A minibinder against a bifunctional DNA primase/polymerase domain

The binder covers a patch on a bacterial DNA primase/polymerase bifunctional N-terminal domain-containing protein. Two helices, a strand and adjoining loops form this surface, where nonpolar side chains lie among charged ones. The structures are computed, and each effect comes from comparing predicted interfaces, not from measurement.

Target sequence: MDKKAWLDELYYKLGKQQYDFRVCGLKKQSDGEVISTRWRKYSEVCFPLEPWESKRIDWINNREVLPCEIVIDLEEKEGIGEIVERLRGWGVKFYIFETGSRGYHIHIFFKRTLNSHEKLKIIRTLGADEQKAHDGSLIALENTPHWKTGKIKEEIKWIYPINQ

Starting binder, 66 residues: SDDRRIAELFDAFLRAPREGPPATRRAADRLSAALEASDSRSPIYRRALDMAEVYQEFMKYPLGNQ

In silico complex, binder last:
């Protein structure tokens, strides 16, 4: 899925147009310093974008976590299988990505806004590292080369056995 | 005891995902009923309650995309 299509899905489908999330571009300078563009709202940079204007968003490589979204950040494969089995068995829709840096992100979207305390409780209860529970945190944009490594943050479609 | 029964139902709830969503729902309902009937304040009660509450949040407010 291309970058614009995914940003649109985040806003319209997953975010239900309830939050005009911000995006930015991170870049590593030759001296190793990380700089950021000004944070811009999705509506300011993606509305309306003609097909020939797709290069105008090439600079975007990070986004806010949505208020209705939790992100579970796993640095190792240990525990991923258990969490994924649980979420599938619960019937919860989720997205799992290899981050392009090190580790994995699991994204879950709710019909309502969650505060930081609610997000932390859910992440802790699922057995994930609570240090990664950020309301309004920036994360690497999906389907986009990671600003540090250049490796694309790609969705992992693992198939787990279902109940027979 | 309440805590022994809660621990057994909690373990069944934790294993139910392997059987799929309907089995998980049934195990969650049985666990929740036991938690509601109990006045326990034990660590196992609290851990089971936290997990049951998180499950209910997912069932009540998921962005359903079936």
């Amino acid at each position: 899925m291309d970058k614009k299509a995914w940003l649109d899905e985040l806003y319209y489908k997953l975010g239900k147009q309830q939050y005009d999330f911000r995006v930015c571009g991170l870049k590593k300078q030759s001296d190793g310093e990380v700089i950021s563009t000004r944070w811009r709202k999705y509506s300011e940079v993606c509305f309306p974008l003609e097909p020939w204007e797709s290069k105008r968003i090439d600079w975007i490589n990070n986004r806010e976590v949505l208020p209705c979204e939790i992100v579970i950040d796993l640095e190792e494969k240990e525990g991923i299988g258990e969490i994924v089995e649980r979420l599938r068995g619960w019937g919860v829709k989720f997205y799992i990505f290899e981050t392009g840096s090190r580790g994995y992100h699991i994204h879950i979207f709710f019909k309502r806004t969650l505060n930081s305390h609610e997000k932390l409780k859910i992440i802790r209860t699922l057995g994930a590292d609570e240090q990664k529970a950020h309301d309004g945190s920036l994360i690497a944009l999906e389907n986009t080369p990671h600003w540090k490594t250049g490796k694309i943050k790609e969705e992992i479609k693992w198939i787990y056995p279902i109940n027979q | 005891s309440d805590d022994r029964r809660i621990a057994e139902l909690f373990d069944a709830f934790l294993r139910a995902p392997r059987e799929g969503p309907p089995a998980t729902r049934r195990a969650a309902d049985r666990l929740s009923a036991a938690l509601e009937a109990s006045d326990s304040r034990s660590p196992i009660y609290r851990r089971a309650l936290d997990m049951a509450e998180v499950y209910q949040e997912f069932m009540k407010y998921p962005l359903g995309n079936q």

The binder's three helices initially converge on target Trp90, and its tail lies against target Phe109. Replacements are always in the binder, and each design is compared with its parent, the best design so far.

Our model estimates that replacing Phe13 with Leu and Leu14 with Ile greatly diminishes binding. In the first helix, Phe13 rests on target Trp90, whereas Leu finds no stable partner. Binder Met51 also loses Trp90, while position 14 still only grazes target Arg86. Lost cover of the tryptophan is the likely cost.

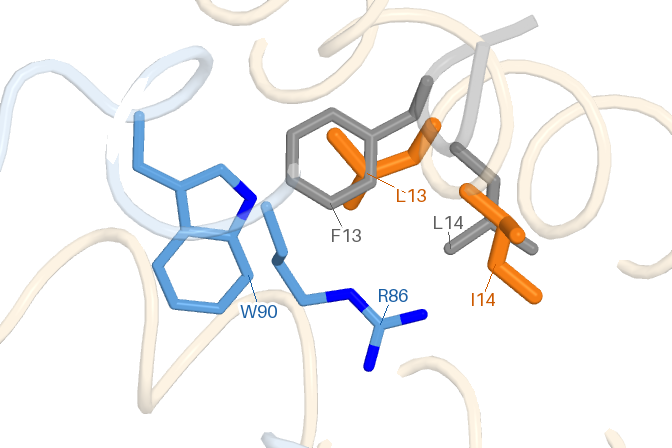
Phe13 to Leu and Leu14 to Ile near target Arg86 and Trp90, with old side chains gray, new ones orange and target residues blue. Throughout, dashed lines are the polar contacts of just the one model drawn; the text counts only contacts that most of the models share.

With Leu14 to Ile, Glu19 to Ala, Phe58 to Glu and Tyr61 to Phe, predicted affinity is far below the parent's. No reliable bound arrangement emerges. Phe58, in the third helix, normally sits among target Trp90, Val92, Ile108, Phe110, Ile122 and Leu126. Burying a carboxylate in that oily pocket is probably the main penalty.

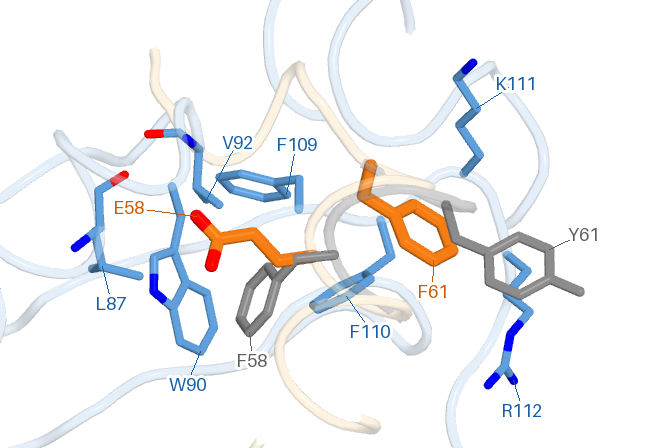
Phe58 to Glu and Tyr61 to Phe, laid onto the parent's pose, near target Trp90, Val92, Phe110 and Arg112.

When the binder is modified through Tyr61 to Asn and Leu63 to Phe, its computed affinity holds about steady. Asn61 lies against target Arg112, as Tyr did. In the tail, Phe63 keeps target Phe109 and adds target Leu14, Lys93 and Tyr95, without net benefit.

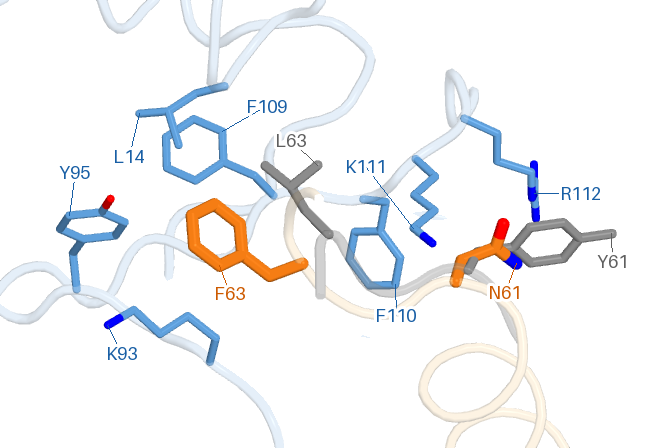
Tyr61 to Asn and Leu63 to Phe beside target Leu14, Lys93, Tyr95, Phe109 and Arg112.

Asn65 to Thr seems to leave predicted affinity intact. Near the end of the tail, Asn brushes target Lys13 and Lys93, and Thr brushes target Gly91. Such glancing contacts presumably contribute little.

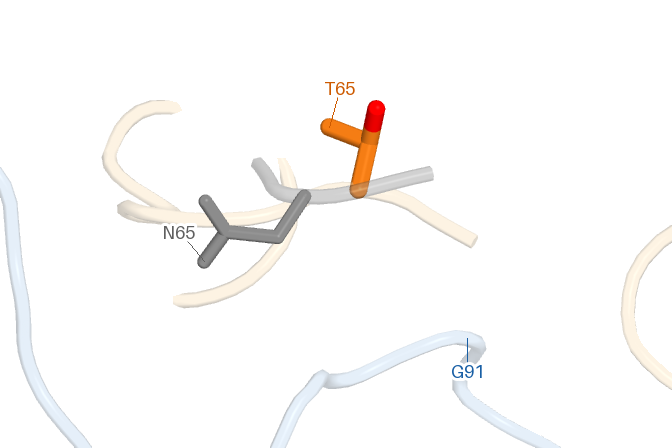
Asn65 to Thr near target Gly91, with the parent laid onto the new pose.

The model estimates that Asp50 to Ala weakens binding. Asp50, in the third helix, lies against target Lys121 and forms a salt bridge with it, while Ala scarcely reaches Lys121 or target Thr125. As the only replacement, it points to the value of this charge pair, even though binder Glu53 engages the same lysine.

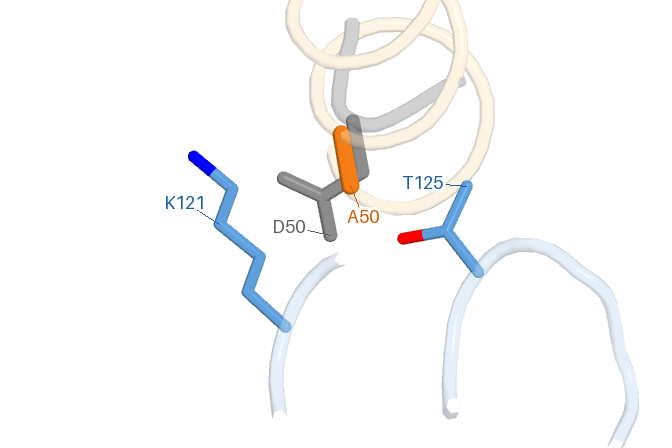
Asp50 to Ala beside target Lys121 and Thr125.

A design with Arg18 to Val, Pro21 to Tyr, Pro62 to Leu and Asn65 to Met has lower predicted affinity than its parent. Val18 touches target Glu85 but cannot keep the salt bridge Arg made. Tyr21 trades target Gly89 for Trp90 and Gly91, Leu62 reaches target Val92, and Met65 meets Gly91. The new packing may fail to repay the lost charge pair.

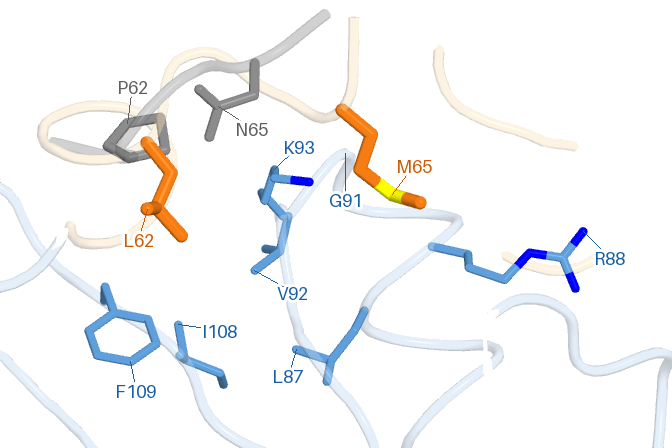
Pro62 to Leu and Asn65 to Met near target Gly91, Val92 and Lys93, with the parent laid onto the new pose.

With Thr24 to Ser, Asp29 to Glu, Phe58 to Met and Asn65 to Thr, computed affinity rises. In the second helix, Ser24 retains the hydrogen bond to the backbone of target Gly89, and binder Pro21 gains contact with target Trp90. Flexible Met58 stays in the pocket, exchanging target Ile122 and Leu126 for Leu87. Positions 29 and 65 contact little or nothing. A better fit around Trp90 is plausible, though no single replacement can be credited. This design becomes the parent.

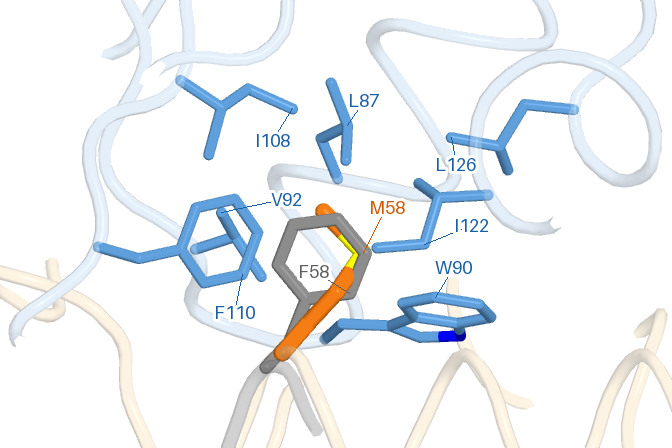
Phe58 to Met among target Leu87, Trp90, Val92, Ile108, Phe110, Ile122 and Leu126.

Together, Leu14 to Phe, Pro17 to Lys, Ser24 to Ala and Met58 to Arg seem to diminish predicted affinity sharply. The model cannot place this binder with confidence. Arg58 would bring charge into the nonpolar pocket, Ala24 lacks the hydroxyl for bonding to target Gly89, and Lys17 would face target Arg86. Any of these could contribute.

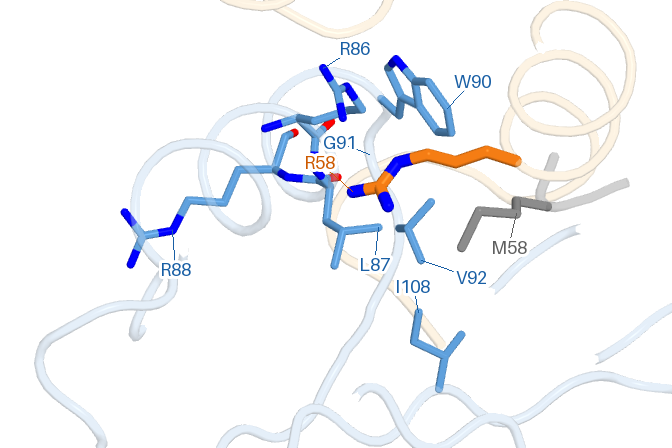
Met58 to Arg, laid onto the parent's pose, near target Leu87, Trp90, Val92 and Ile108.

Our model estimates that Pro17 to Met with Tyr55 to Lys greatly reduces binding. Again the bound arrangement is uncertain. In the parent, compact Pro17 fits against target Arg86 and Gly89, and Tyr55 in the third helix covers target Trp90. Losing that aromatic ring may loosen the interface's center, although Met17 could share responsibility.

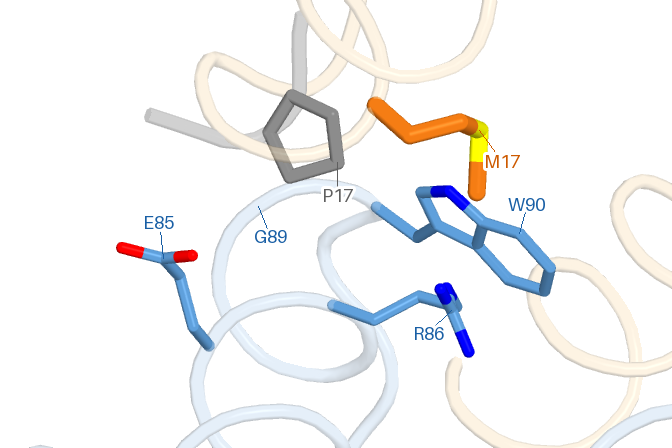
Pro17 to Met, laid onto the parent's pose, near target Glu85, Arg86, Gly89 and Trp90.

The design carrying Glu57 to Met and Leu63 to Ile has higher predicted affinity than its parent. Glu57, in the third helix, pairs with target Arg112 but also sits near the like charge of target Glu118. Met gives up the salt bridge, removes the repulsion and lies against target Glu118 and Ile122. Ile63 extends the tail's contact from target Phe109 to target Leu14, Phe110 and Lys111. Either may help, and both are carried forward.

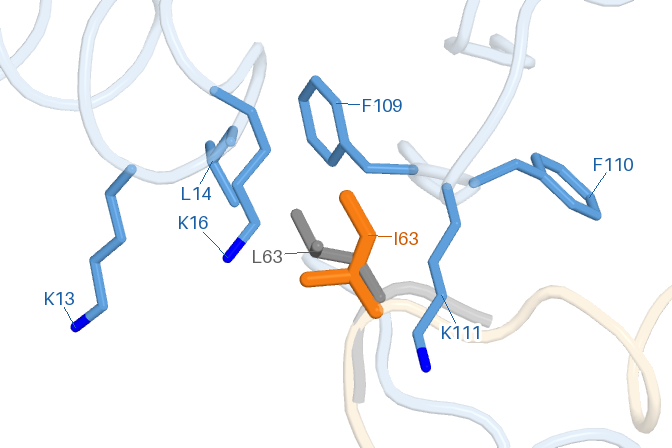
Leu63 to Ile beside target Leu14, Phe109, Phe110 and Lys111.

Through Tyr55 to Asn and Tyr61 to His, the binder's computed affinity falls steeply. His61 preserves the backbone hydrogen bond to target Lys111 and the contact with target Arg112. Asn55 hydrogen-bonds to target Trp90 instead of packing against it. Binder Phe13 and Pro21 also leave Trp90, with Phe13 shifting to target Arg86. A polar bond appears to be a poor substitute for enclosing the ring.

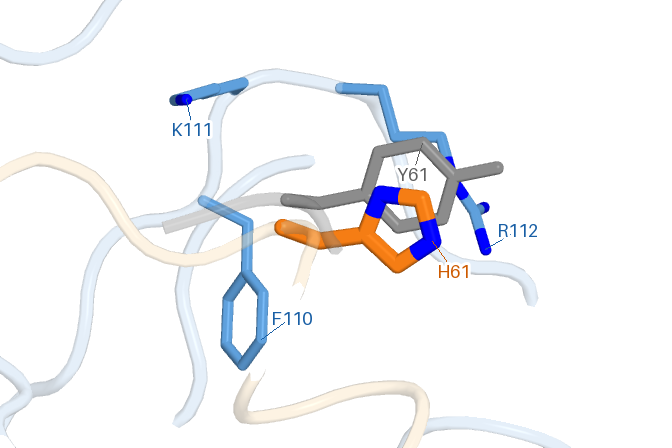
Tyr61 to His beside target Phe110, Lys111 and Arg112.

Pro62 to Ala seems to enhance predicted affinity. At the base of the tail, Pro only skims target Lys111, whereas Ala settles against target Phe110, though binder Met57 loses target Ile122. Removing the rigid ring probably lets the tail lie closer. This lone replacement gives the new parent.

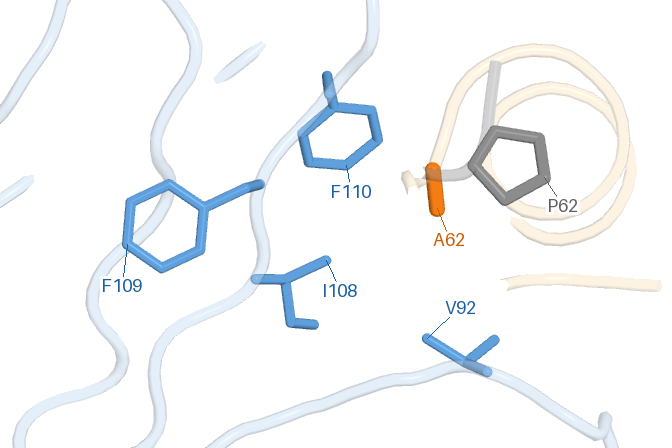
Pro62 to Ala near target Val92, Ile108, Phe109 and Phe110.

The model estimates that Pro17 to Ala with Thr65 to Asn leaves binding about unchanged. Ala17 loosens the contact with target Arg86 and Gly89, while Asn65 adds a hydrogen bond to the backbone of target Lys93. The effects may cancel or both be small. The parent stays.

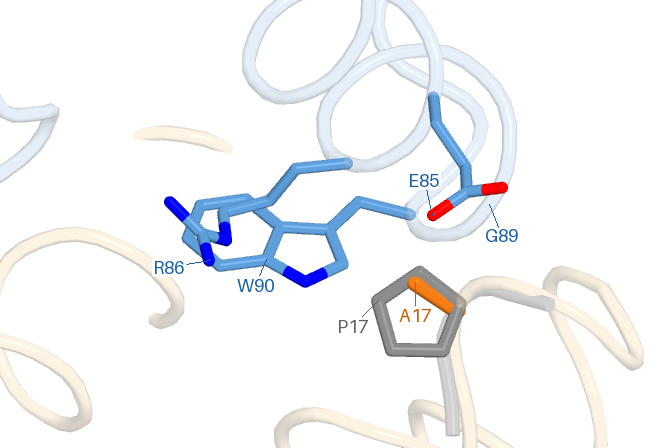
Pro17 to Ala near target Glu85, Arg86, Gly89 and Trp90.

With Tyr55 to Ile, Met57 to Trp, Met58 to Asn and Ile63 to Leu, predicted affinity is much lower than the parent's. No dependable complex is found. Ile55 removes an aromatic partner of target Trp90, Asn58 puts a polar amide in the pocket, and Trp57 may crowd target Arg112 and Leu114. Their shares cannot be separated.

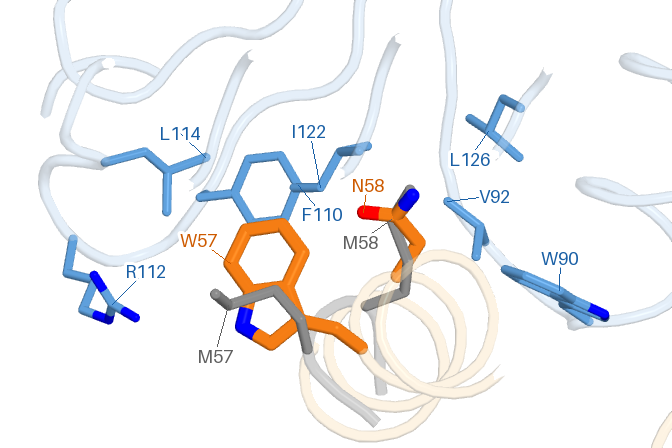
Met57 to Trp and Met58 to Asn, laid onto the parent's pose, near target Trp90, Phe110, Arg112 and Leu114.

When the binder takes Met51 to Gln, Met58 to Phe, Ile63 to Phe and Gln66 to Phe, its computed affinity stays about level. Gln51 leaves target Trp90 but hydrogen-bonds to target Arg86. Phe58 fills the pocket, and Phe63 keeps the backbone hydrogen bond that Ile makes with target Phe109. Phe66 finds no lasting partner. Positions 58 and 63 apparently accept several nonpolar shapes.

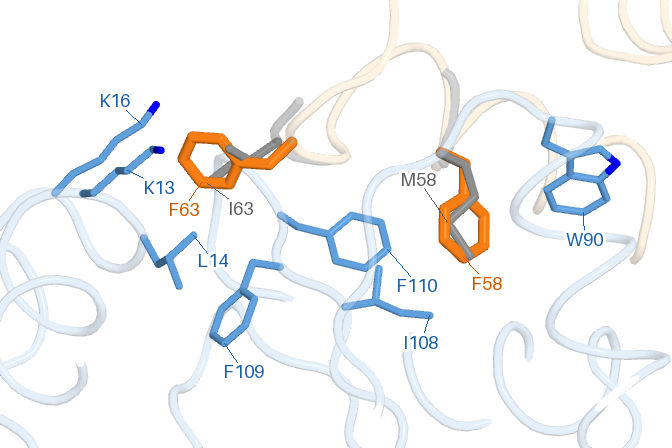
Met58 to Phe and Ile63 to Phe near target Leu14, Lys16, Trp90, Ile108, Phe109 and Phe110.

Phe13 to Pro with Ser24 to Ala seems to cut predicted affinity severely. Both positions lose target Trp90, and the hydrogen bond to target Gly89 disappears. The salt bridge from binder Arg18 to target Glu85 goes too. Proline may distort the first helix just as the second loses its anchor.

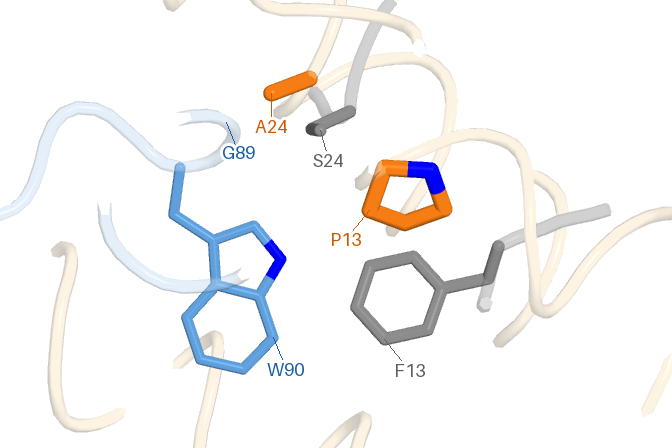
Phe13 to Pro and Ser24 to Ala near target Gly89 and Trp90.

Our model estimates that Met51 to His, Met58 to Ile, Tyr61 to Glu and Thr65 to Gln make little difference to binding. His51 keeps only target Thr125, and Ile58 holds target Trp90, Val92 and Phe110 but loses Ile108. Glu61 retains the backbone bond to target Lys111 and adds a salt bridge to target Arg112, perhaps offsetting the thinner packing. Gln65 remains peripheral.

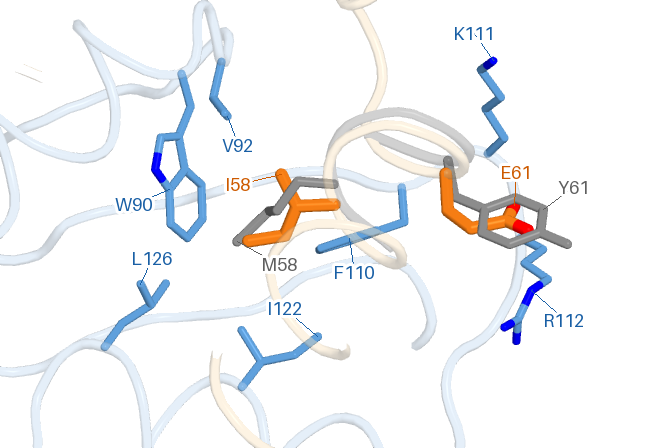
Met58 to Ile and Tyr61 to Glu near target Trp90, Val92, Phe110, Lys111 and Arg112.

A design with Ser24 to Thr, Glu53 to Asp, Met57 to Glu and Ala62 to Ser has lower predicted affinity than its parent. Thr24, Asp53 and Ser62 keep their predecessors' contacts, but binder Pro21 loses target Trp90 and binder Met51 loses target Arg86. Glu57 regains the salt bridge to target Arg112 while surrendering the packing against target Leu114 and Glu118. This fits a preference for Met, without isolating it.

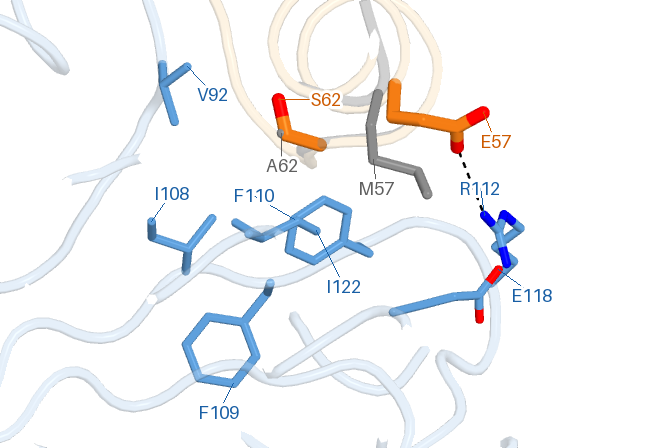
Met57 to Glu and Ala62 to Ser near target Phe110, Arg112, Glu118 and Ile122.

The best design is therefore the parent established by Pro62 to Ala, which also carries Ser24, Glu29, Met57, Met58, Ile63 and Thr65. Its interface is confidently modelled, and its predicted binding is far better than the starting binder's.

Final sequence: SDDRRIAELFDAFLRAPREGPPASRRAAERLSAALEASDSRSPIYRRALDMAEVYQMMMKYAIGTQ

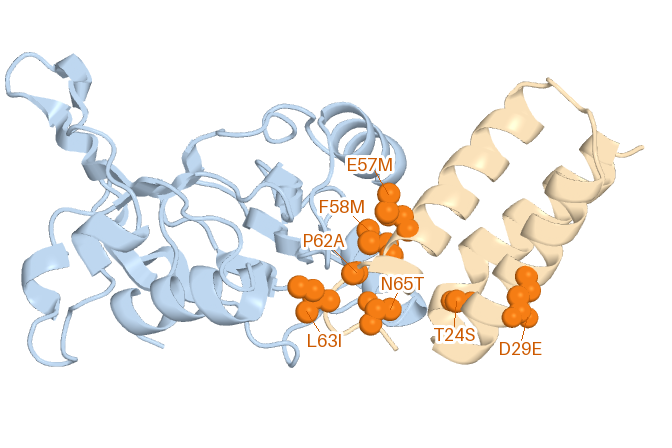
The final complex, with the target pale blue, the binder pale orange and side chains that differ from the start as orange spheres.

The predictions favor enclosing target Trp90, with aromatic rings at binder positions 13 and 55 and a nonpolar Met, Phe or Ile at 58 in the adjacent pocket. They favor Ser or Thr at 24 for the backbone of target Gly89, Asp50 for target Lys121, and probably Arg18 for target Glu85. Met seems to suit position 57 beside target Glu118. Along target Phe109 to Lys111, the tail does best with Ala62 and a nonpolar residue at 63, while positions 61 and 65 are permissive. The choices to avoid are a charged or polar residue at 58, loss of either ring around Trp90, and Ala at 24 or 50, though only the last of these is tested alone.